Tuning a nanobody against UPF0235 protein EYC69_13265

The target, UPF0235 protein EYC69_13265 from Bacteroidota: MTLFVRIKPNQRLDLIERVNNEWQIRLKAPAVDGKANDHLLTFLSQVLNLPKAAILIKRGHSSRMKYLEINATTDYVLGKLEALVNE

The starting nanobody: QVQLQQSGGGLVQAGGSLRLSCAASGRTRGIYVTGWFRQAPGKEREFVGGIARFSDDTTYADSVRGRFTISRDDAKATVYLQMNSLKPEDTAVYYCATSRAYPLEMAPEDAAIWGQGTQVTVSS

Here is the predicted structure of the unmutated complex.
Amino acid sequence: MTLFVRIKPNQRLDLIERVNNEWQIRLKAPAVDGKANDHLLTFLSQVLNLPKAAILIKRGHSSRMKYLEINATTDYVLGKLEALVNE
Amino acid sequence: QVQLQQSGGGLVQAGGSLRLSCAASGRTRGIYVTGWFRQAPGKEREFVGGIARFSDDTTYADSVRGRFTISRDDAKATVYLQMNSLKPEDTAVYYCATSRAYPLEMAPEDAAIWGQGTQVTVSS
Repeated sequence: MTLFVRIKPNQRLDLIERVNNEWQIRLKAPAVDGKANDHLLTFLSQVLNLPKAAILIKRGHSSRMKYLEINATTDYVLGKLEALVNE
Repeated sequence: QVQLQQSGGGLVQAGGSLRLSCAASGRTRGIYVTGWFRQAPGKEREFVGGIARFSDDTTYADSVRGRFTISRDDAKATVYLQMNSLKPEDTAVYYCATSRAYPLEMAPEDAAIWGQGTQVTVSS
């Protein structure tokens, strides 16, 4: 499945939000090339219970707006994301 | 929205074992981590260990690593703390708590909901 996410780096904690009908991910990692991307993949691997290799950045390696390809069903991914969204 | 009911605990001799339970009821949306803390008399509440919501990923404080094990029973919405090889310095009130974020090693100020606490006393 394909997931579009907005990244907020330099946050105190790692968490997922739903903002204006967009998925937003707050990351503790600094806003530098490679480090934020590696942290994003690690975080998503953990919270989705997927191998890190199942999550690819297809577009937006240098952008806070990323298109991800995830080797799992839409229902699986969105089901976990919705269960993790804070109220 | 979520409530945490703790059970287990009590008095045990050094070298003994206890299992604590933390049962969640109500709305569990937004839970990333369930963790265990403890507070000894005159001390601040300290992190013991935590478990991820959707996997068996765990972390432990160095003082308990290898002796304590955290597990989860999803059907009962319950997280367990198995405490083995108990020492007198493990004597404390134990609390479970939930976090709405990562990392697994949660700070006490980042806990969203706390259980009521369970006394564990380890005699020499």

Residues are numbered sequentially along each chain, not by an antibody scheme. The site on the target combines a loop and strand (L13 to I16), a helix and the loop after it (F43, Q46, V47, N49), and the last helix and tail (K80 to E87). Every structure and outcome here is a computed prediction, untested by experiment.

Each variant changes the nanobody and is compared with the baseline, the best design so far.

1. What does R27→H/Y32→E do in CDR1? Result: It is predicted to be very damaging, leaving no reliable placement on the target. R27 forms a salt bridge with the target's E87. Y32 lies against the target's L15, F43, V47 and L84 and hydrogen-bonds to the backbone of I16 and L84. Glutamate probably suits that greasy patch badly, though the weakened salt bridge could matter too.

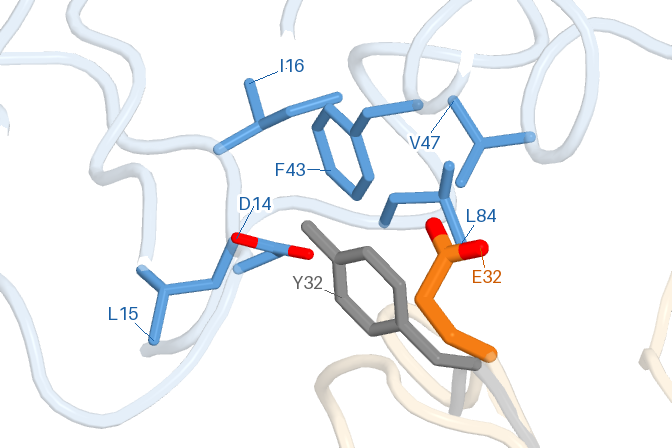
Y32→E overlaid on the earlier pose near target L15, F43, V47 and L84, with the old side chain gray, the new one orange and the target blue. These views use one predicted model apiece and draw its polar contacts as dashes; only those that persist from model to model count as bonds in the text.

2. How does R29→N/A107→R fare? Result: It is a better predicted binder and becomes the baseline. In CDR1, R29 hydrogen-bonds to the target's backbone at E82 and V85 and leans on V85 and E87; the shorter asparagine keeps just the bond to E82. Position 107 in CDR3 has no lasting contact before or after, so the contacts don't explain the gain.

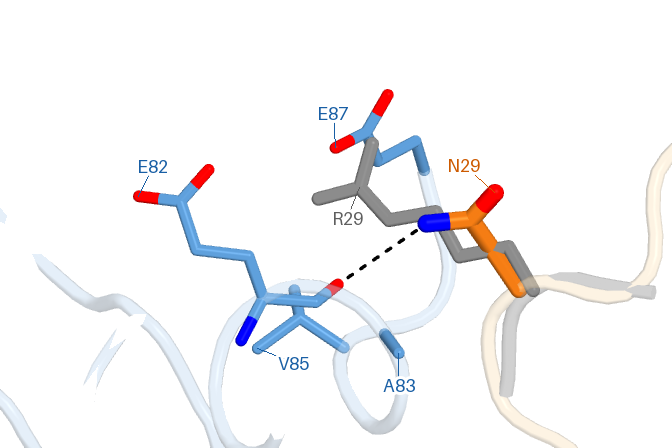
R29→N beside target E82, V85 and E87.

3. Can CDR3 take Y102→K? Result: This is expected to hurt badly, and the complex becomes uncertain. Y102 pairs its backbone with the target's D14 and rests its ring on F43, Q46 and V47. Lysine could still offer the backbone bond, so the likely problem is a flexible, charged chain replacing a broad ring on a largely nonpolar surface.

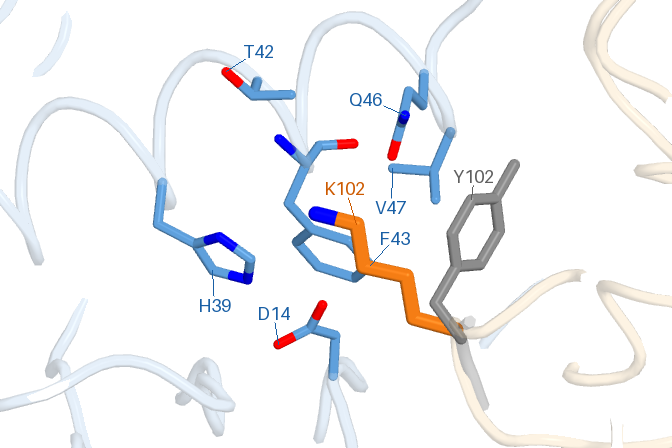
Y102→K on the earlier pose, with target D14, F43, Q46 and V47.

4. What about Y32→L/R53→H/D110→E? Result: The variant is expected to be a much weaker binder, with no dependable docking. Leucine is hydrophobic but lacks Y32's hydroxyl. In CDR2, histidine may fall short of R53's hydrogen bond to the target's A83 backbone. In CDR3, glutamate lengthens D110, which pairs with the target's R12 and touches L13. Any of these could be responsible.

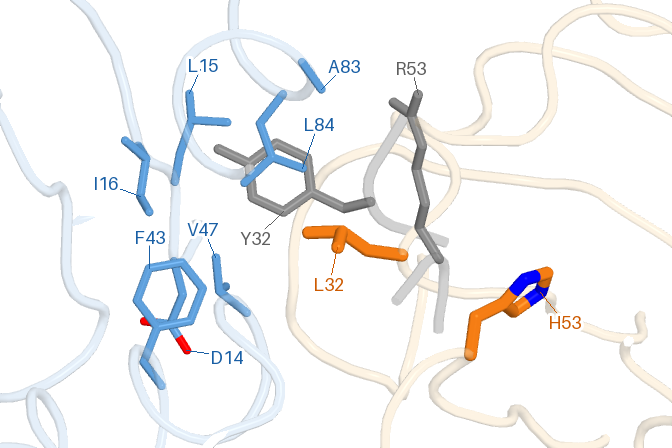
Y32→L and R53→H among target L15, F43, V47, A83 and L84.

5. What happens with G30→R/S55→G? Result: The prediction is heavy damage and no clear binding mode. G30 in CDR1 makes a backbone-to-backbone hydrogen bond with the target's A83, a close approach that may leave little room for arginine. Glycine at 55 in CDR2 also removes the side chain next to the target's N49.

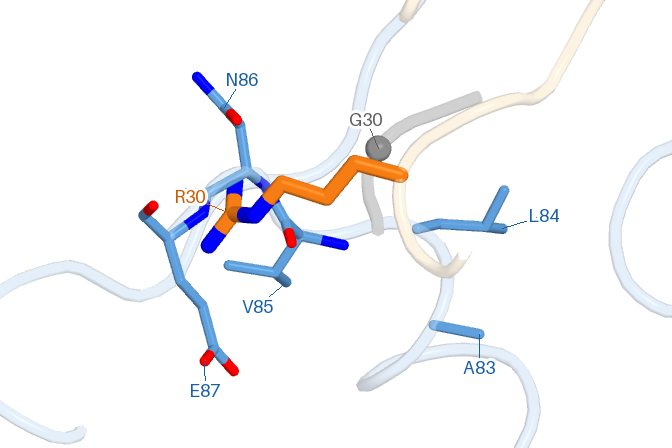
G30→R placed on the earlier pose by target A83 to E87.

6. How does R53→H/D57→L/D110→Q compare? Result: It is a far poorer predicted binder that cannot be positioned with confidence. R53's bond to the target's A83 is again at stake, and neutral glutamine cannot reproduce D110's salt bridge with the target's R12. D57 in CDR2 only grazes the target's Q46. The three effects can't be separated.

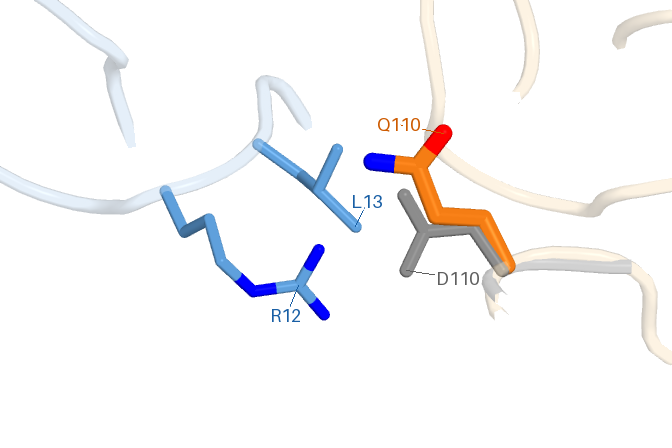
D110→Q on the earlier pose, facing target R12 and L13.

7. What comes of G30→T/S55→Q? Result: The pair is expected to hurt severely, and no trustworthy pose emerges. Branched threonine may crowd G30's approach to the target's A83, while glutamine adds bulk where S55 meets the target's N49. The same two positions change in variant 5, so either could be the sensitive one.

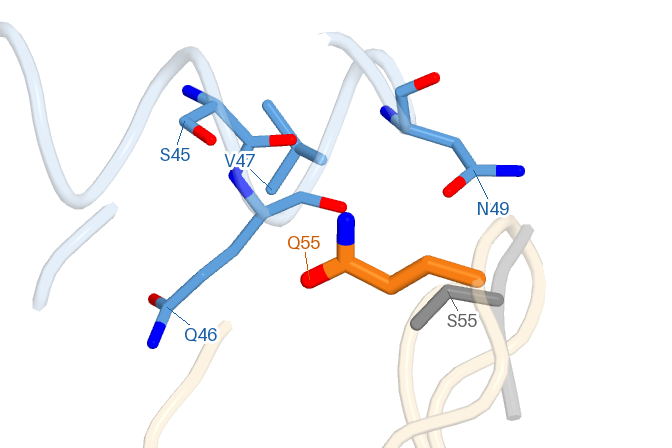
S55→Q overlaid on the earlier pose near target Q46, V47 and N49.

8. And Y32→V/R53→Q? Result: Binding is predicted to be much weaker, with the placement unresolved. Valine probably covers too little of Y32's patch on the target, from L15 to L84. Glutamine can donate hydrogen bonds but has less reach than R53 toward the target's A83.

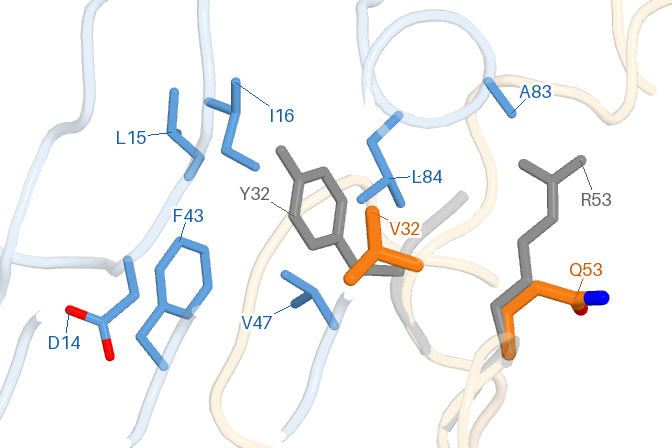
Y32→V and R53→Q on the earlier pose, with target L15, F43, V47, A83 and L84.

9. What does Y32→M do alone? Result: It is predicted to be highly damaging, enough by itself to make the docking unreliable. Methionine is large and nonpolar, but has neither a flat ring to set against the target's L15, F43, V47 and L84 nor a hydroxyl for the nearby backbone. Together with the glutamate, leucine and valine variants, this suggests that hydrophobicity alone is insufficient here.

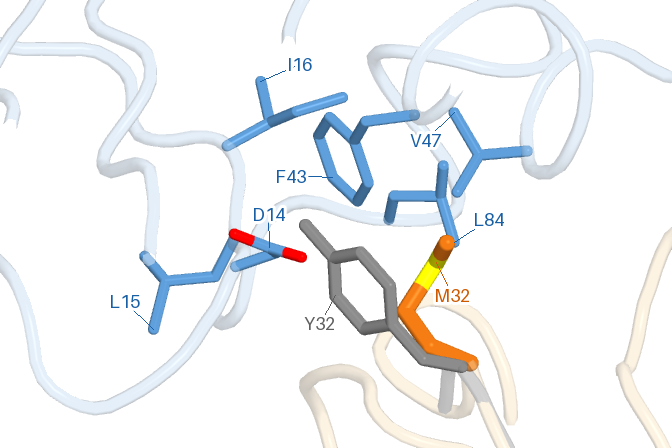
Y32→M laid onto the earlier pose amid target L15, I16, F43, V47 and L84.

10. How does N29→S/S55→L turn out? Result: A much weaker binder is expected, with no settled orientation. Serine may be too short for N29's hydrogen bond to the target's E82 backbone, and leucine puts a greasy group beside the target's polar N49. Every replacement of S55 has fared badly, but always with a second change.

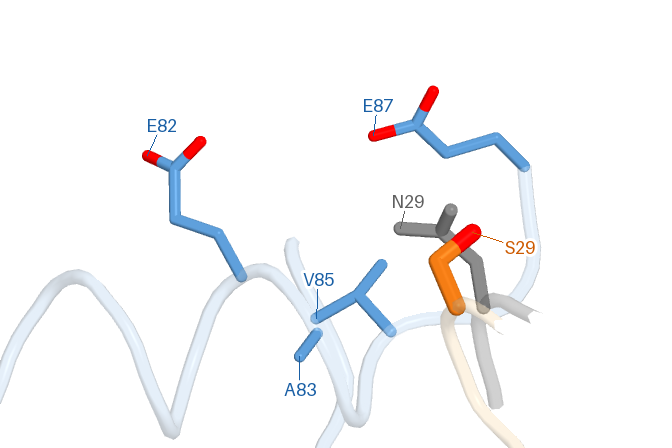
N29→S on the earlier pose beside target E82 and A83.

11. What is the effect of T28→S/N29→I/R100→N? Result: The combination is expected to do serious harm, leaving the complex ill-defined. T28 in CDR1 only brushes the target's A83. Isoleucine's side chain cannot replace N29's hydrogen bond to the target's E82, and asparagine shortens R100, which lies against the target's N86 from CDR3. The latter two are plausible causes, though neither is isolated.

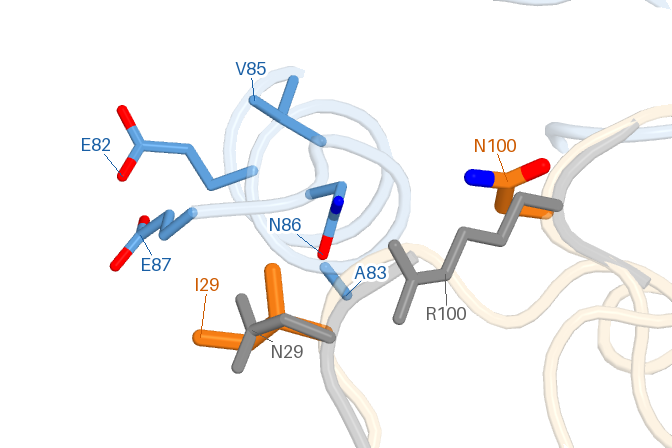
N29→I and R100→N set on the earlier pose near target E82, N86 and E87.

12. Where does N29→R/D57→T/R107→A lead? Result: It gives a far poorer predicted binder without a credible pose. Two changes restore starting residues, undoing variant 2, so this is simply the starting design with T57. Since D57 hardly meets the target's Q46 and R107 has no stable partner, the contacts don't account for so large a drop.

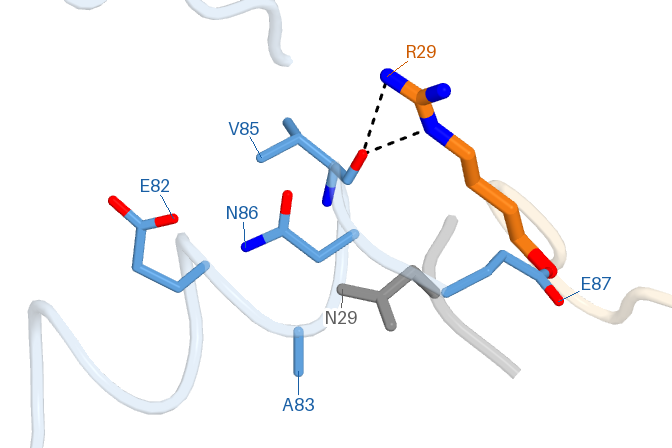
N29→R with target E82, V85 and E87.

13. What follows from F54→Y/P103→Y? Result: This is predicted to be very damaging, and the nanobody shifts. F54 in CDR2 sits against the target's K80, A83 and L84, its backbone bonded to N49. Y54 instead meets V47, L84 and E87, hydrogen-bonding to E87, while Y103 in CDR3 loses proline's faint touch on the target's L13. The nanobody's R53 gains a salt bridge with E87 and its Y32 picks up D14, but Y32 leaves L15, and N29 and G30 lose their bonds to the target's backbone. The new contacts apparently don't compensate, and either change could drive the shift.

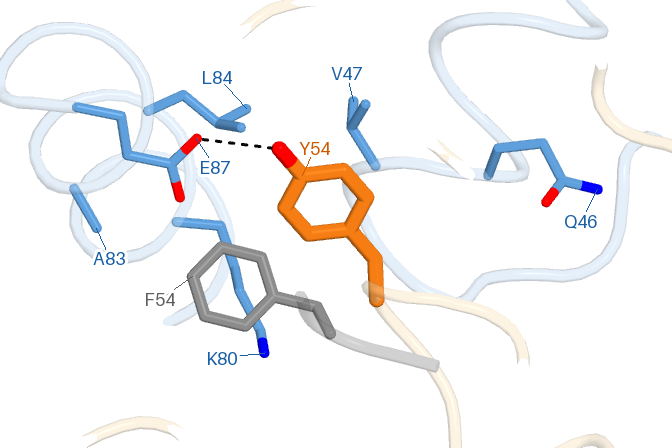
F54→Y near target V47, K80, A83, L84 and E87.

14. What about P103→A alone? Result: It is predicted to be advantageous and becomes the baseline. Proline's glancing contact with the target's L13 disappears and alanine adds none, so contacts offer no explanation. A small, less constrained residue may let the neighboring Y102 settle more comfortably, but that is an inference.

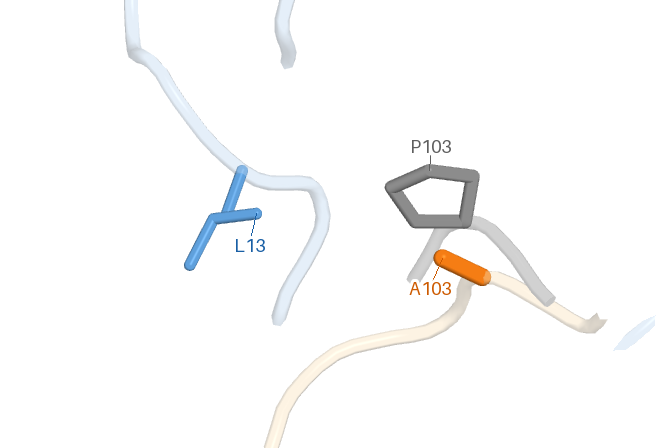
P103→A next to target L13.

15. How does Y102→R perform? Result: It is expected to be a far weaker binder, with no convincing fit. Arginine has a flat tip and could in principle pair with the target's D14, yet it fares as lysine does. Y102's ring on the target's F43, Q46 and V47 seems to matter more than a nearby opposite charge.

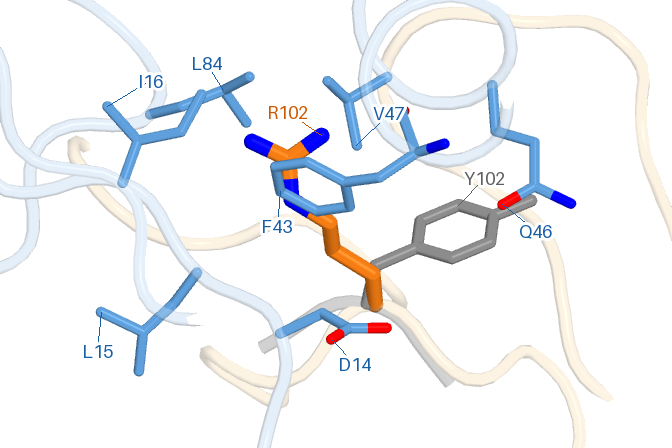
Y102→R on the earlier pose among target D14, F43, Q46 and V47.

16. What does I31→V/D57→R/E105→P bring? Result: The trio is expected to help and becomes the baseline. V31 in CDR1 skims the target's A83 and L84 as isoleucine does, and position 105 in CDR3 stays without a regular partner. Long R57 rests against the target's Q46, where D57 has no persistent contact in the previous baseline. The nanobody's R53 regains its bond to A83, while its D110 loses R12 and L13, so that salt bridge appears dispensable here. No single change can take the credit.

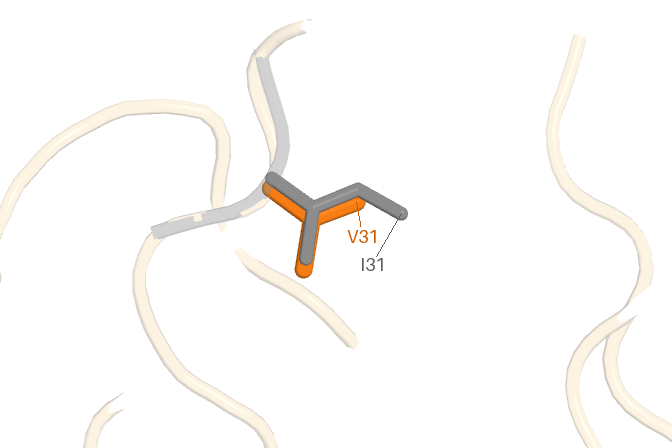
I31→V, with no target residue close enough to draw.

17. What happens with N29→R/R57→D? Result: The pair is predicted to be tolerated, with about the same outcome, and the baseline stays. R29 trades the bond to the target's E82 for one to the V85 backbone and lies along E87. D57 hydrogen-bonds to the target's Q46. The nanobody's S55 also bonds to the Q46 backbone, its Y102 rests on D14, and its A103 touches L13. Both positions seem to have alternative ways of engaging this polar rim.

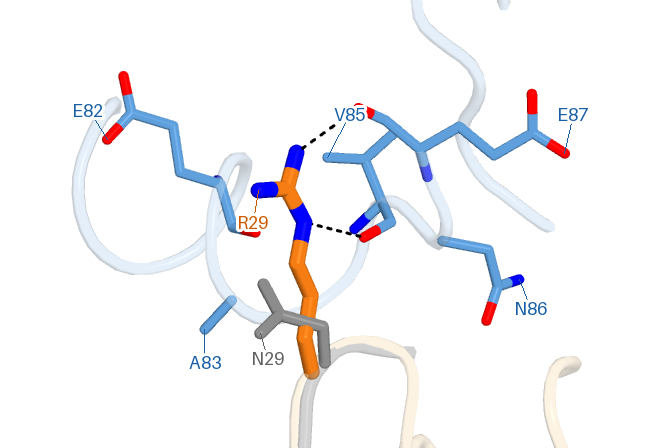
N29→R alongside target E82, V85, N86 and E87.

The best design overall is variant 16, carrying R29→N/I31→V/D57→R/P103→A/E105→P/A107→R. It is a far better predicted binder than the start, with a confidently modelled interface.

Its sequence: QVQLQQSGGGLVQAGGSLRLSCAASGRTNGVYVTGWFRQAPGKEREFVGGIARFSDRTTYADSVRGRFTISRDDAKATVYLQMNSLKPEDTAVYYCATSRAYALPMRPEDAAIWGQGTQVTVSS

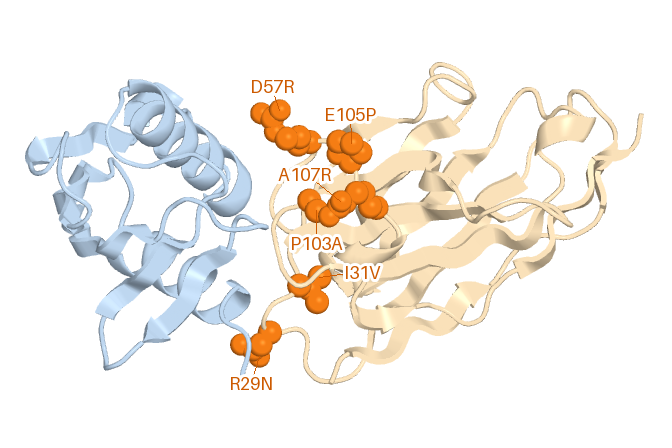
The final complex, with the target pale blue, the nanobody pale orange and side chains that differ from the start as orange spheres.

What does this target want from a binder? The predictions favor two tyrosines on its hydrophobic patch: Y32 against L15, F43, V47 and L84, with hydrogen bonds to the backbone, and Y102 against F43, Q46 and V47, paired with the backbone of D14. Avoid charged or aliphatic replacements at 32 and long cationic ones at 102.

Around that core, they favor keeping the nanobody's G30 close to the target's A83, R53 donating to the A83 backbone, F54 against K80, A83 and L84, and small, polar S55 beside N49. The evidence is weaker here, because these positions only change in combination.

At the rim, the nanobody's position 29 suits a hydrogen-bond donor that reaches the target's backbone, asparagine or arginine, and 57 can meet Q46 with arginine or aspartate. Alanine is favored over proline at 103. The predicted gains come from changes at the edges of the interface or away from it, with the aromatic core left intact.